# Fitting an antibody to a helix-turn-helix protein

The surface this antibody covers is built mainly from two helical stretches and their adjoining loops. Both helices are rich in alanine, whose small side chain leaves room for larger ones to approach, and charged glutamates and arginines lie among and around the alanines. The target is a helix-turn-helix family protein, and the binder is an antibody Fv with a heavy chain (HC) and a light chain (LC).

Target sequence: MGGVGTGNREGRTVTSEPTLENVRMGDDSKWVPQRVTEADVEIGQALAAARERAGMQVREAAEASGIDKSVVTRIELGQRPCRVAELAALADAYGVDRVALFHAATAEI

Starting design: VH: EVQLVQSGAEVKKPGSSVKVSCKASGYTFNRKPISWVRQAPGQGLEWMGVIFFYNGKTNYAQKFQGRVTITADESTSTAYMELSSLRSEDTAVYYCARYGPPGPDGGYYWGQGTLVTVSS VL: NFMLTQPHSVSESPGKTVTISCTRSSGIIFSNFVQWYQQRPGSAPTTVIYEGSKRPSGVPDRFSGSIDSSSNSASLTISGLKTEDEADYYCQSFDFKTRLDVFGGGTKLTVL

Structure prediction before any mutation:
């Protein structure tokens, strides 16, 4: 389930989701980019630090988590919110307890 | 198993610089960051900074910002710490340390230490 | 950004049990981010506990680690104390936000 593109100021924004099923014609629609906040920047910084401490490149994190490389990059930069399921997958990829990573990533929000 | 082997002890004069090396060997890959920690005589462990091999970024404790430079040579699995404008209070044992992979190798693995004595 | 506070010293008799605390000043202490190091005089530190409660190979099971969320602290417990356990002990944690390591001030354990 993805978000819906809106153009309004309350809406969420979405980036394009991959084509894994069949997507040439906007099937399942384009991702609507989500509005990001200061909290997303904080979470992204913590996730980047966890990846760096694990000694992994972004491409390796993407492979181990099943999250697209560009999505990992945008999450780390605070340009896209990290979904809870994505945080769990990244924690597993980095060998960090899921709850511990969640607490570390959200400690300053 | 991870081994970190540091260069030998040095005696330096105030105002000079010192560069300590730390060579990683064993099954350790150069992906994990290398930290530098010092310990003055009779005192606790004081973290100085870290280098992340995969992107070459460094981060330094504020106390050492401007005087410390940490570098790495990935081809030789060697990190270096250079401390400039030495003072007598910089007399300490300098350790490199690397955080190990998950499992029985977790936590920091420490080099043997390098004594740097600053005296006139 | 935070501090880790340890008692300056603790002492106990051989065969007994000692616990060394490590209290985090701000934010929540997390088990996966707490390590304990043993340092004997003239030697480099060695890891005795990592990720709050795990032991590296070769560390006897009489060393254990725990987290107490109510006091926001980690603890190192050493049971069946031996004279060889006499050393300085440091807790350490990594701050993902600042990418800084934070060490506790160290605890001198005397076994009498």
């Amino acid at each position: 389930m993805g978000g819906v593109g809106t153009g309004n100021r309350e809406g969420r924004t979405v980036t394009s989701e991959p084509t894994l099923e069949n997507v040439r014609m906007g099937d399942d629609s384009k991702w609507v980019p989500q509005r990001v906040t200061e909290a997303d920047v904080e979470i992204g910084q913590a996730l980047a630090a966890a990846r760096e401490r694990a000694g992994m490149q972004v491409r390796e994190a993407a492979e181990a988590s099943g999250i697209d490389k560009s999505v990992v990059t945008r999450i780390e930069l605070g340009q896209r919110p990290c979904r809870v399921a994505e945080l769990a997958a990244l924690a597993d990829a980095y060998g960090v307890d899921r709850v511990a990573l969640f607490h570390a990533a959200t400690a300053e929000i | 198993e991870v081994q970190l082997v540091q260069s030998g002890a040095e005696v330096k004069k105030p105002g000079s610089s010192v560069k300590v090396s730390c060579k990683a060997s064993g099954y350790t890959f150069n992906r994990k960051p290398i930290s530098w920690v010092r310990q003055a005589p009779g005192q606790g462990l004081e973290w100085m900074g870290v280098i992340f091999f995969y992107n070459g970024k460094t981060n330094y404790a504020q106390k050492f910002q401007g005087r410390v430079t940490i570098t790495a040579d990935e081809s030789t699995s060697t990190a270096y710490m250079e401390l400039s404008s030495l003072r007598s209070e910089d007399t300490a044992v300098y350790y490199c340390a690397r955080y190990g992979p998950p499992g029985p190798d977790g936590g920091y693995y420490w080099g043997q230490g390098t004594l740097v004595t600053v005296s006139s | 950004n935070f501090m880790l506070t340890q008692p300056h010293s603790v002492s106990e008799s051989p065969g007994k049990t000692v616990t060394i605390s490590c209290t985090r000043s701000s934010g929540i202490i997390f088990s996966n981010f707490v390590q304990w190091y043993q340092q004997r005089p003239g030697s480099a530190p060695t890891t005795v506990i990592y990720e709050g409660s795990k032991r590296p190979s070769g560390v006897p099971d009489r060393f254990s680690g725990s987290i107490d969320s109510s006091s926001n602290s980690a603890s190192l417990t050493i049971s069946g104390l031996k004279t060889e356990d006499e050393a300085d002990y440091y807790c350490q944690s990594f701050d993902f936000k600042t990418r800084l390591d934070v060490f506790g001030g160290g605890t001198k354990l005397t076994v009498l």

Every structure and effect on binding described here comes from a prediction model, so treat each as a plausible guess rather than a measurement. Each round mutates the parent, meaning the best design so far, and is compared with it. Binder residues carry an HC or LC label, and numbering runs sequentially along each chain instead of following an antibody scheme.

## Round 1: HC Tyr54Ser

HC Tyr54, in CDR-H2, lies against target Arg51, Glu52 and Gln57 and hydrogen-bonds to Glu52. Shrinking it to serine is predicted to strengthen binding, and the variant becomes the parent.

The serine only grazes this part of the target, while neighboring HC Asn55 picks up a hydrogen bond to Glu52. In this setting, a small side chain may let the loop settle so that its neighbor takes over the polar contact.

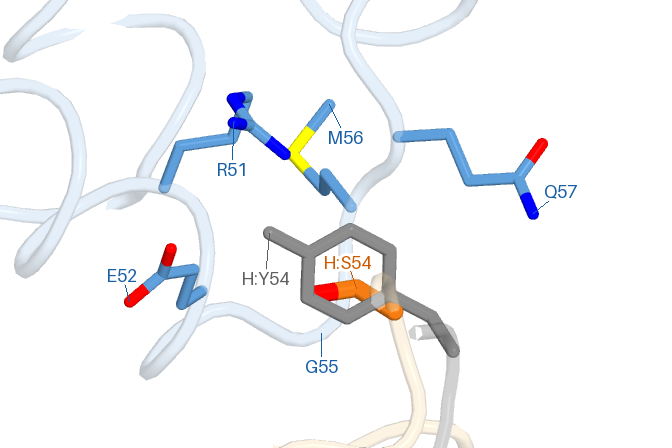
HC Tyr54Ser, with the old side chain in gray, the new one in orange, and target Arg51, Glu52, Gly55, Met56 and Gln57 in blue. Dashes in these pictures mark polar contacts in a single prediction; only those that persist from model to model count as bonds in the text.

## Round 2: HC Tyr108Asn

HC Tyr108 belongs to CDR-H3 and has no consistent contact with the target. With asparagine there, the design ranks about the same, so the parent stays.

Asparagine makes no lasting contact either, which probably explains the tie. Elsewhere, LC Phe33 loses touch with target Ala100 at no evident cost.

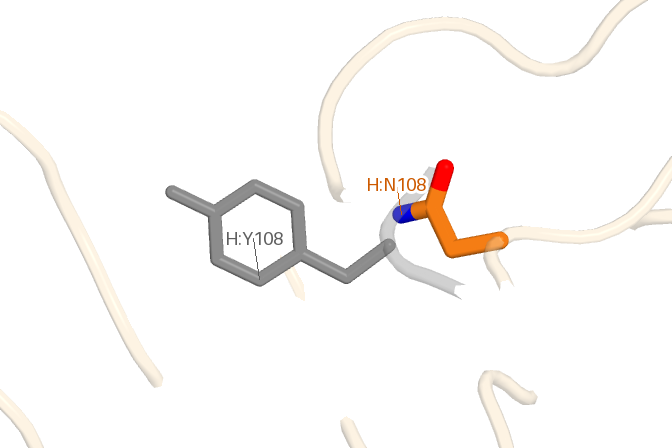
HC Tyr108Asn, with the old binder laid onto the new pose and no target residue near enough to draw.

## Round 3: LC Phe30Leu

In CDR-L1, LC Phe30 rests on target His103 and Ala104. Leucine is predicted to stabilize the complex greatly and is carried forward.

It touches the same residues, while LC Phe33 gains contact with target Arg53 and LC Arg99 packs against Glu52. Leucine is still hydrophobic but less bulky, and it may fit this helix in a way that lets the rest of the light chain sit closer.

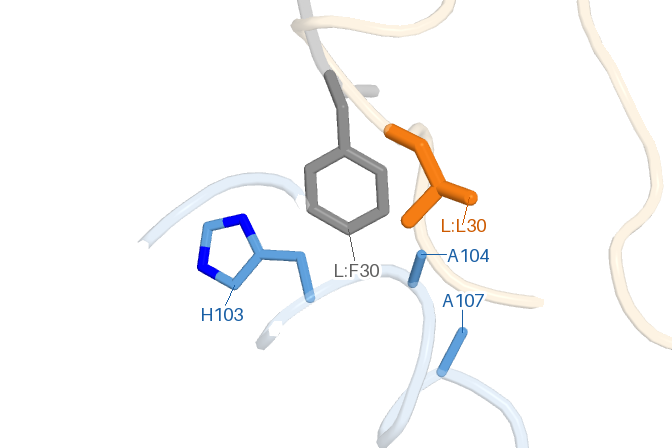
LC Phe30Leu beside target His103, Ala104 and Ala107.

## Round 4: HC Lys57Ala, LC Leu30Val and LC Phe94Arg

HC Lys57 in CDR-H2 brushes target Glu52, LC Leu30 meets His103 and Ala104, and LC Phe94 in CDR-L3 leans on Arg53. The triple mutant ranks far lower and is dropped.

No reliable pose emerges, so the new contacts are unknown. Arginine could be repelled by target Arg53, and valine may be too short to replace leucine, but the loss cannot be assigned to any one mutation.

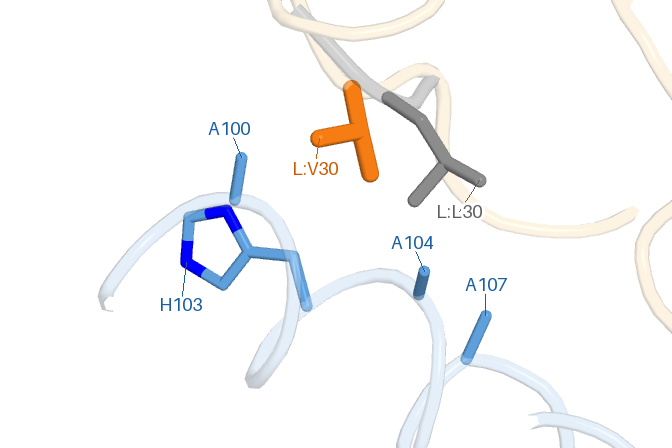
LC Leu30Val, with the variant laid onto the parent's pose near target Ala100, His103, Ala104 and Ala107.

## Round 5: HC Pro33Arg, HC Phe52Tyr and LC Gln35Glu

HC Pro33 in CDR-H1 contacts target Arg53, HC Phe52 in CDR-H2 covers Glu52, and LC Gln35 in CDR-L1 just reaches Arg53. Together, the mutations leave predicted binding about level, and none is kept.

HC Arg33 hydrogen-bonds to the backbone of target Arg53 but brings like charges close together. HC Tyr52 touches both Glu52 and Arg53, while LC Glu35 stays marginal. New hydrogen bonds form elsewhere, but the one from HC Asn55 to Glu52 disappears along with some packing, so gains and losses may cancel.

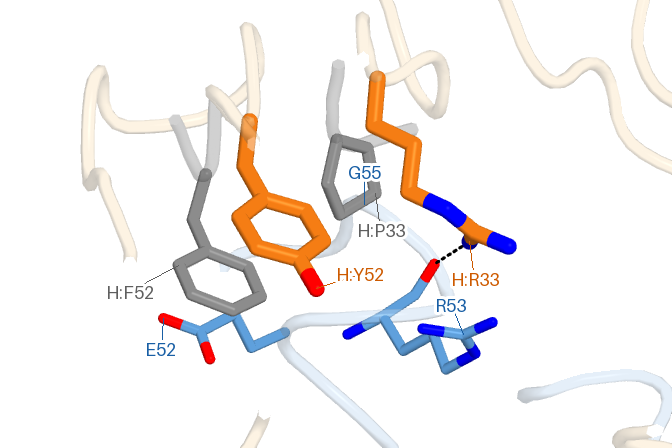
HC Pro33Arg and HC Phe52Tyr with target Glu52, Arg53 and Gly55.

## Round 6: HC Lys32Arg

HC Lys32, in CDR-H1, sits against target Ala54. Arginine makes little difference to the predicted stability of the complex, and lysine stays.

The new side chain keeps both the positive charge and the Ala54 contact. Its larger head finds no new partner, which is probably why it adds nothing.

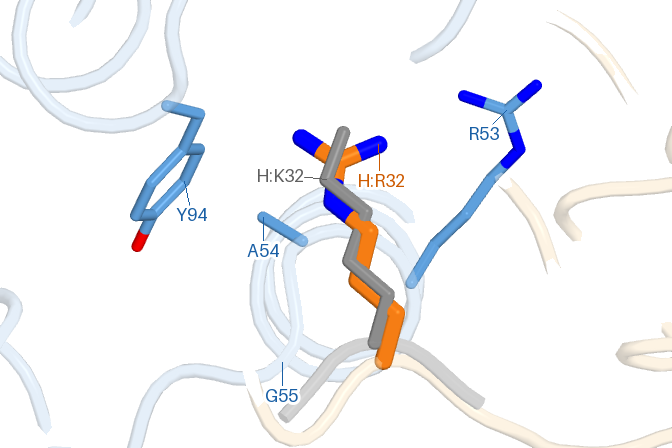
HC Lys32Arg near target Arg53, Ala54, Gly55 and Tyr94.

## Round 7: HC Ser54Tyr

In the current parent, HC Ser54 touches target Met56. Restoring tyrosine is predicted to weaken binding, so the parent keeps serine.

The ring spreads over target Gly55, Met56 and Gln57 without forming a hydrogen bond, and HC Asn55 loses its bond to Glu52. This agrees with round 1 and suggests that extra packing alone does not pay for the lost polar contact.

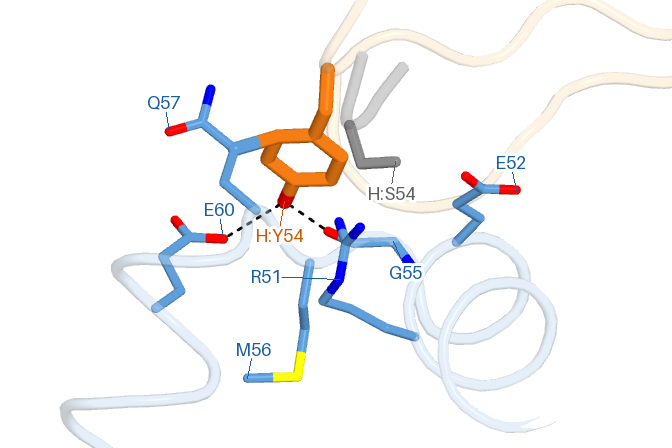
HC Ser54Tyr among target Arg51, Glu52, Gly55, Met56, Gln57 and Glu60.

## Round 8: HC Phe52Arg, HC Ser54Tyr and LC Ser31Tyr

HC Phe52 lies on target Glu52 and HC Ser54 on Met56, while LC Ser31 in CDR-L1 has no regular partner. This combination ranks higher, and all three mutations enter the parent.

HC Arg52 keeps the contact with Glu52, placing a positive charge near that acid. HC Tyr54 again covers Gly55, Met56 and Gln57, but now also hydrogen-bonds to target Arg51. LC Tyr31 reaches Ala100. Elsewhere, LC Phe96 gives up its Arg53 contact and gains a backbone hydrogen bond to Gln45, and HC Asn55 again loses its bond to Glu52.

Since HC Ser54Tyr alone ranks lower, its companions presumably either outweigh it or give it a better setting. Their separate shares are unknown.

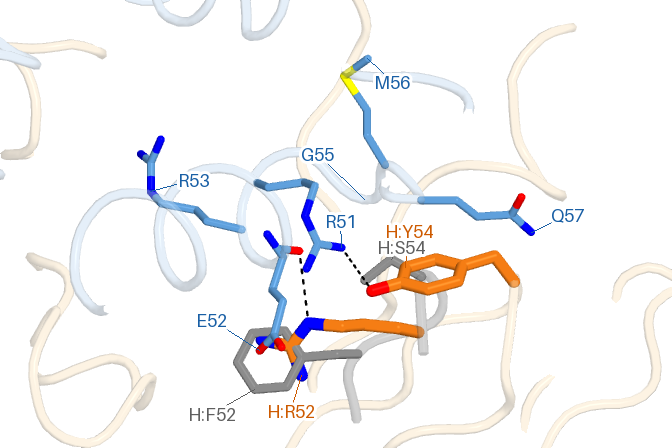
HC Ser54Tyr and HC Phe52Arg with target Arg51, Glu52, Arg53, Gly55, Met56 and Gln57.

## Round 9: LC Phe33Tyr

LC Phe33, in CDR-L1, spans both helical stretches, touching target Arg53, Val96, Ala100 and Ala104. Adding a hydroxyl is predicted to destabilize the complex severely, and phenylalanine stays.

Tyrosine loses Val96 but keeps the other partners. HC Pro104 gains a backbone hydrogen bond to Arg53, whereas HC Tyr54 loses its bond to Arg51 and LC Tyr31 leaves Ala100. This largely nonpolar site probably has little room for a hydroxyl, which is also costly to bury without a partner.

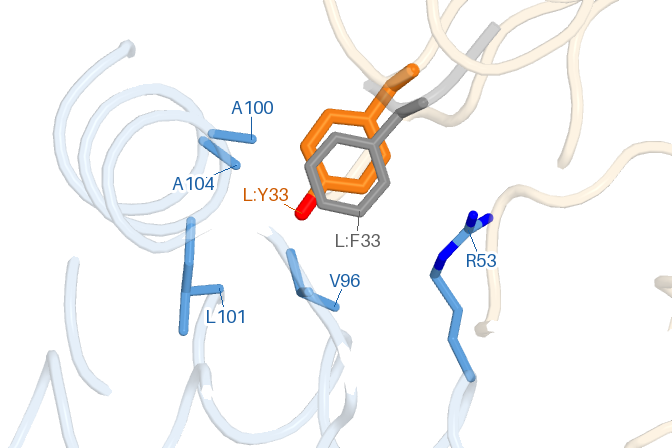
LC Phe33Tyr with target Arg53, Val96, Ala100, Leu101 and Ala104.

## Round 10: LC Lys97Leu

LC Lys97, in CDR-L3, forms a salt bridge with target Glu42 and lies along Glu108. The leucine variant ranks far lower and is set aside.

Leucine touches both glutamates but cannot pair with their charges. The pose shifts, and HC Tyr54 slips off Gly55 and Met56. A new salt bridge from LC Arg24 to Glu108 apparently does not replace a positive charge at this spot.

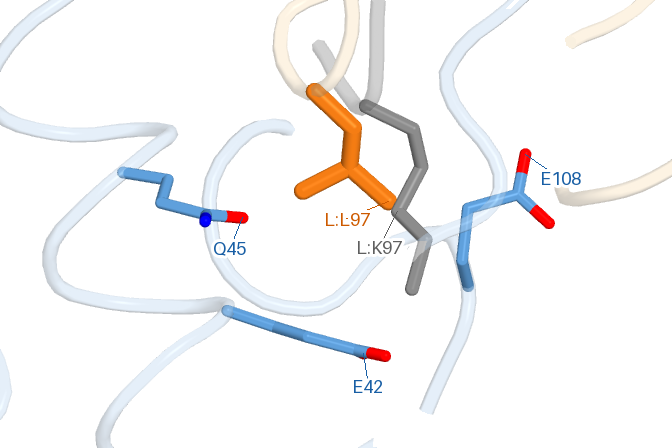
LC Lys97Leu near target Glu42, Gln45 and Glu108, with the old binder laid onto the new pose.

## Round 11: LC Phe94Thr

The ring of LC Phe94 presses against target Ala49 and Arg53. Predicted binding weakens sharply with threonine, so the parent is unchanged.

The variant cannot be placed on the target with confidence, leaving no contacts to inspect. A short, polar side chain plausibly fails to span the surface that the ring covers.

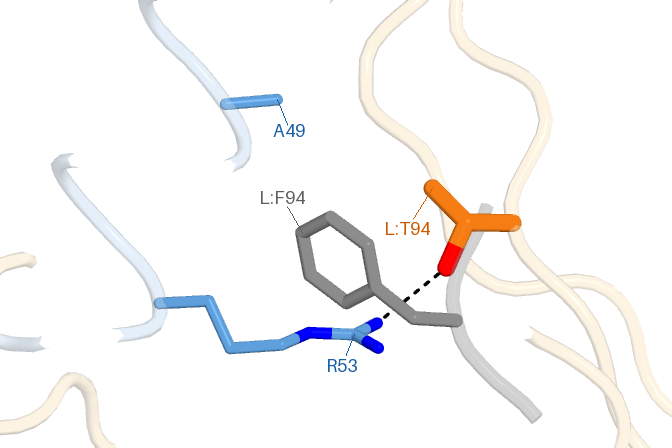
LC Phe94Thr with target Ala49 and Arg53.

## Round 12: LC Ile29Leu

LC Ile29, in CDR-L1, makes only glancing contact with target His103. Its isomer leucine ranks about level with the parent and is not adopted.

Leucine is just as peripheral, although the pose shifts and LC Tyr31 loses Ala100. The branching of this side chain seems to matter little at the edge of the interface.

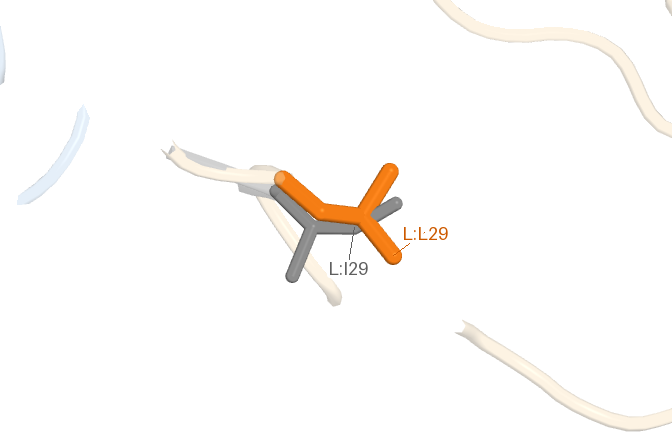
LC Ile29Leu, with no target residue close enough to be shown.

## Round 13: HC Tyr54Ile

HC Tyr54 hydrogen-bonds to target Arg51 and covers the loop at Gly55, Met56 and Gln57. Isoleucine is predicted to weaken binding, and tyrosine is retained.

Isoleucine still covers the loop and also touches Glu52, but its side chain cannot hydrogen-bond. LC Phe96 loses its backbone bond to Gln45 as well. Taken with rounds 1 and 7, this suggests that bulk at HC position 54 matters less than the hydrogen bonds that it and its neighbors can arrange.

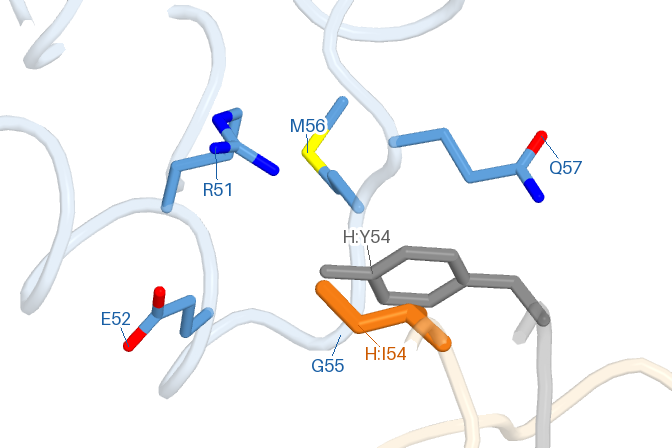
HC Tyr54Ile beside target Arg51, Glu52, Gly55, Met56 and Gln57.

## Round 14: LC Phe33Leu

Here leucine replaces the LC Phe33 ring that lies among target Arg53, Val96, Ala100 and Ala104. The design ranks far lower and is discarded.

Only a faint contact with Arg53 survives at this position. The pose moves, and HC Tyr54 loses its bond to Arg51. Hydrophobic character alone seems insufficient: with round 9, this points to a need for the reach of a flat ring that has no polar tip.

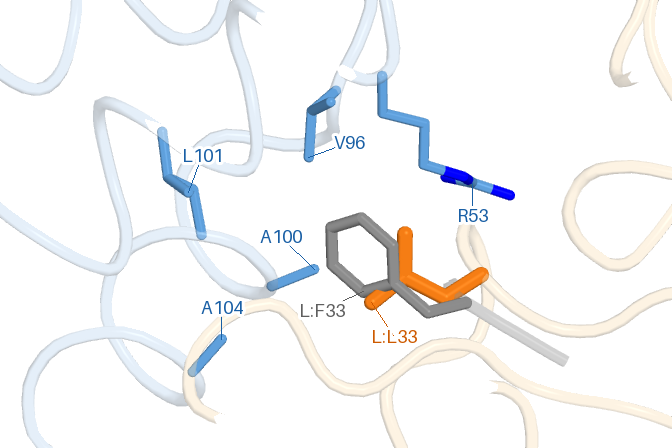
LC Phe33Leu with target Arg53, Val96, Ala100, Leu101 and Ala104.

## Round 15: LC Arg99Trp

LC Arg99, in CDR-L3, hydrogen-bonds to the side chain and backbone of target Gln45, runs along Ala48, Ala49 and Glu52, and forms a salt bridge with Glu52. Tryptophan is predicted to destabilize the complex greatly, so arginine stays.

The indole touches Ala49, Glu52 and Arg53, but the hydrogen bonds and salt bridge are gone. A rigid, neutral ring probably cannot match arginine's combination of length, charge and hydrogen-bond donors.

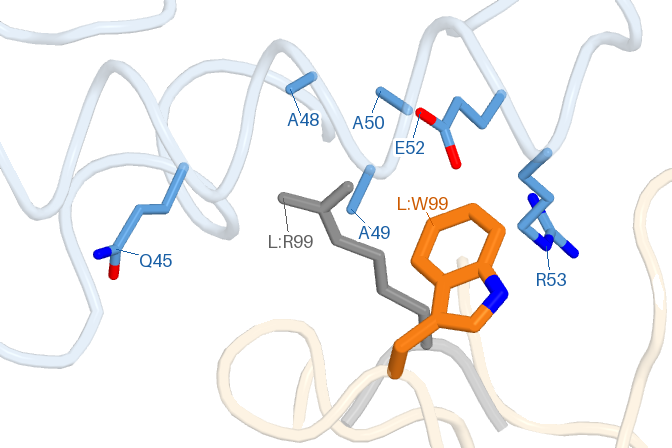
LC Arg99Trp along target Gln45, Ala48, Ala49, Ala50, Glu52 and Arg53.

## Round 16: LC Phe94Tyr

This mutation adds a hydroxyl to LC Phe94, the ring over target Ala49 and Arg53. Predicted binding is essentially unchanged, and the parent keeps phenylalanine.

Tyrosine preserves the packing and adds a hydrogen bond to the Ala49 backbone, which may only repay the cost of taking the hydroxyl out of water. Set beside the threonine result, this suggests that the ring is the important feature.

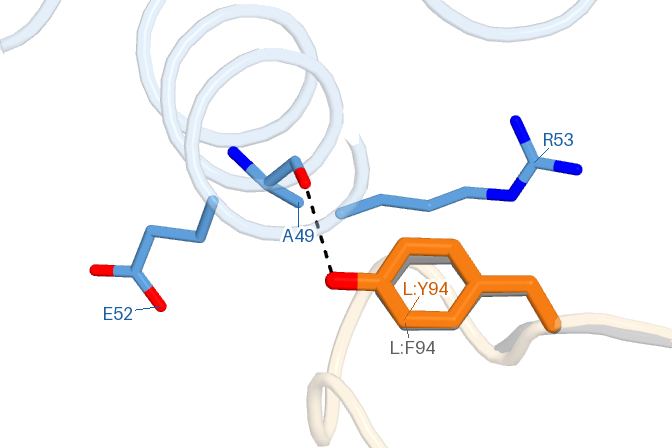
LC Phe94Tyr next to target Ala49, Glu52 and Arg53.

## Round 17: LC Phe96Val

LC Phe96, in CDR-L3, lies across target Ala46, Ala49, Ala50 and Ala104, with a backbone hydrogen bond to Gln45. Valine ranks far lower and is not kept.

The predicted pose is too uncertain to read. Alanines offer only short methyl groups, so the binder likely has to supply the bulk here, and valine may provide too little.

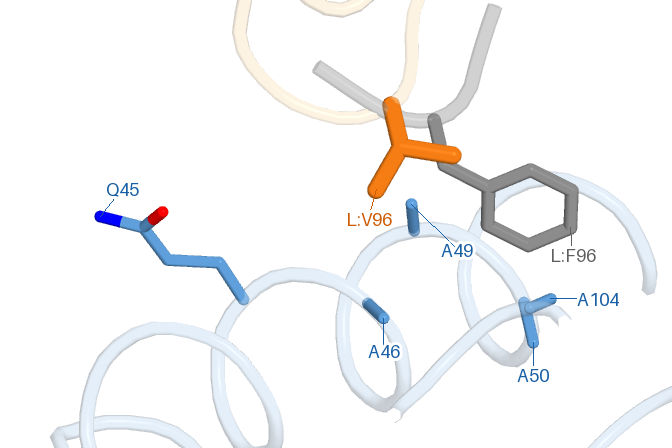
LC Phe96Val with target Gln45, Ala46, Ala49, Ala50 and Ala104.

## The resulting design

The best design overall is the parent from round 8. It ranks far higher than the start and has a confidently predicted interface. It carries HC Phe52Arg, LC Phe30Leu and LC Ser31Tyr, while HC position 54 has returned to its original tyrosine.

Final design: VH: EVQLVQSGAEVKKPGSSVKVSCKASGYTFNRKPISWVRQAPGQGLEWMGVIRFYNGKTNYAQKFQGRVTITADESTSTAYMELSSLRSEDTAVYYCARYGPPGPDGGYYWGQGTLVTVSS VL: NFMLTQPHSVSESPGKTVTISCTRSSGIILYNFVQWYQQRPGSAPTTVIYEGSKRPSGVPDRFSGSIDSSSNSASLTISGLKTEDEADYYCQSFDFKTRLDVFGGGTKLTVL

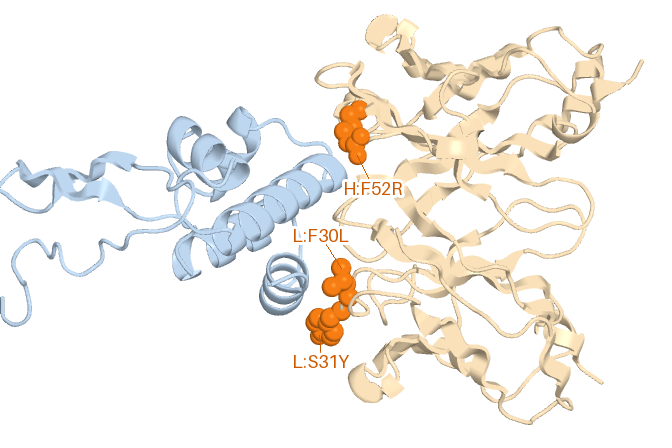
The whole final complex, with the target in pale blue, the binder in pale orange, and side chains that differ from the start as orange spheres.

## What this target wants from a binder

The predictions favor light-chain rings over the alanine-rich helices. LC position 33 prefers phenylalanine to both tyrosine and leucine, LC 96 prefers phenylalanine to valine, and LC 94 accepts phenylalanine or tyrosine. Larger is not always better, though: against target His103 and Ala104, LC 30 does much better with leucine than with phenylalanine.

Around that core, they favor positive side chains facing the target's glutamates, above all LC Lys97 at Glu42 and LC Arg99 at Glu52. The best design also pairs HC Arg31 with Glu60 and HC Lys57 with Glu52, though neither is tested alone. HC Arg52, HC Tyr54 and LC Tyr31 are supported as a set. In that setting tyrosine outranks isoleucine at HC 54, while without those companions serine outranks tyrosine.

The predictions argue against shrinking the core rings, adding a hydroxyl at LC 33, or trading the charges at LC 97 and LC 99 for hydrophobic side chains.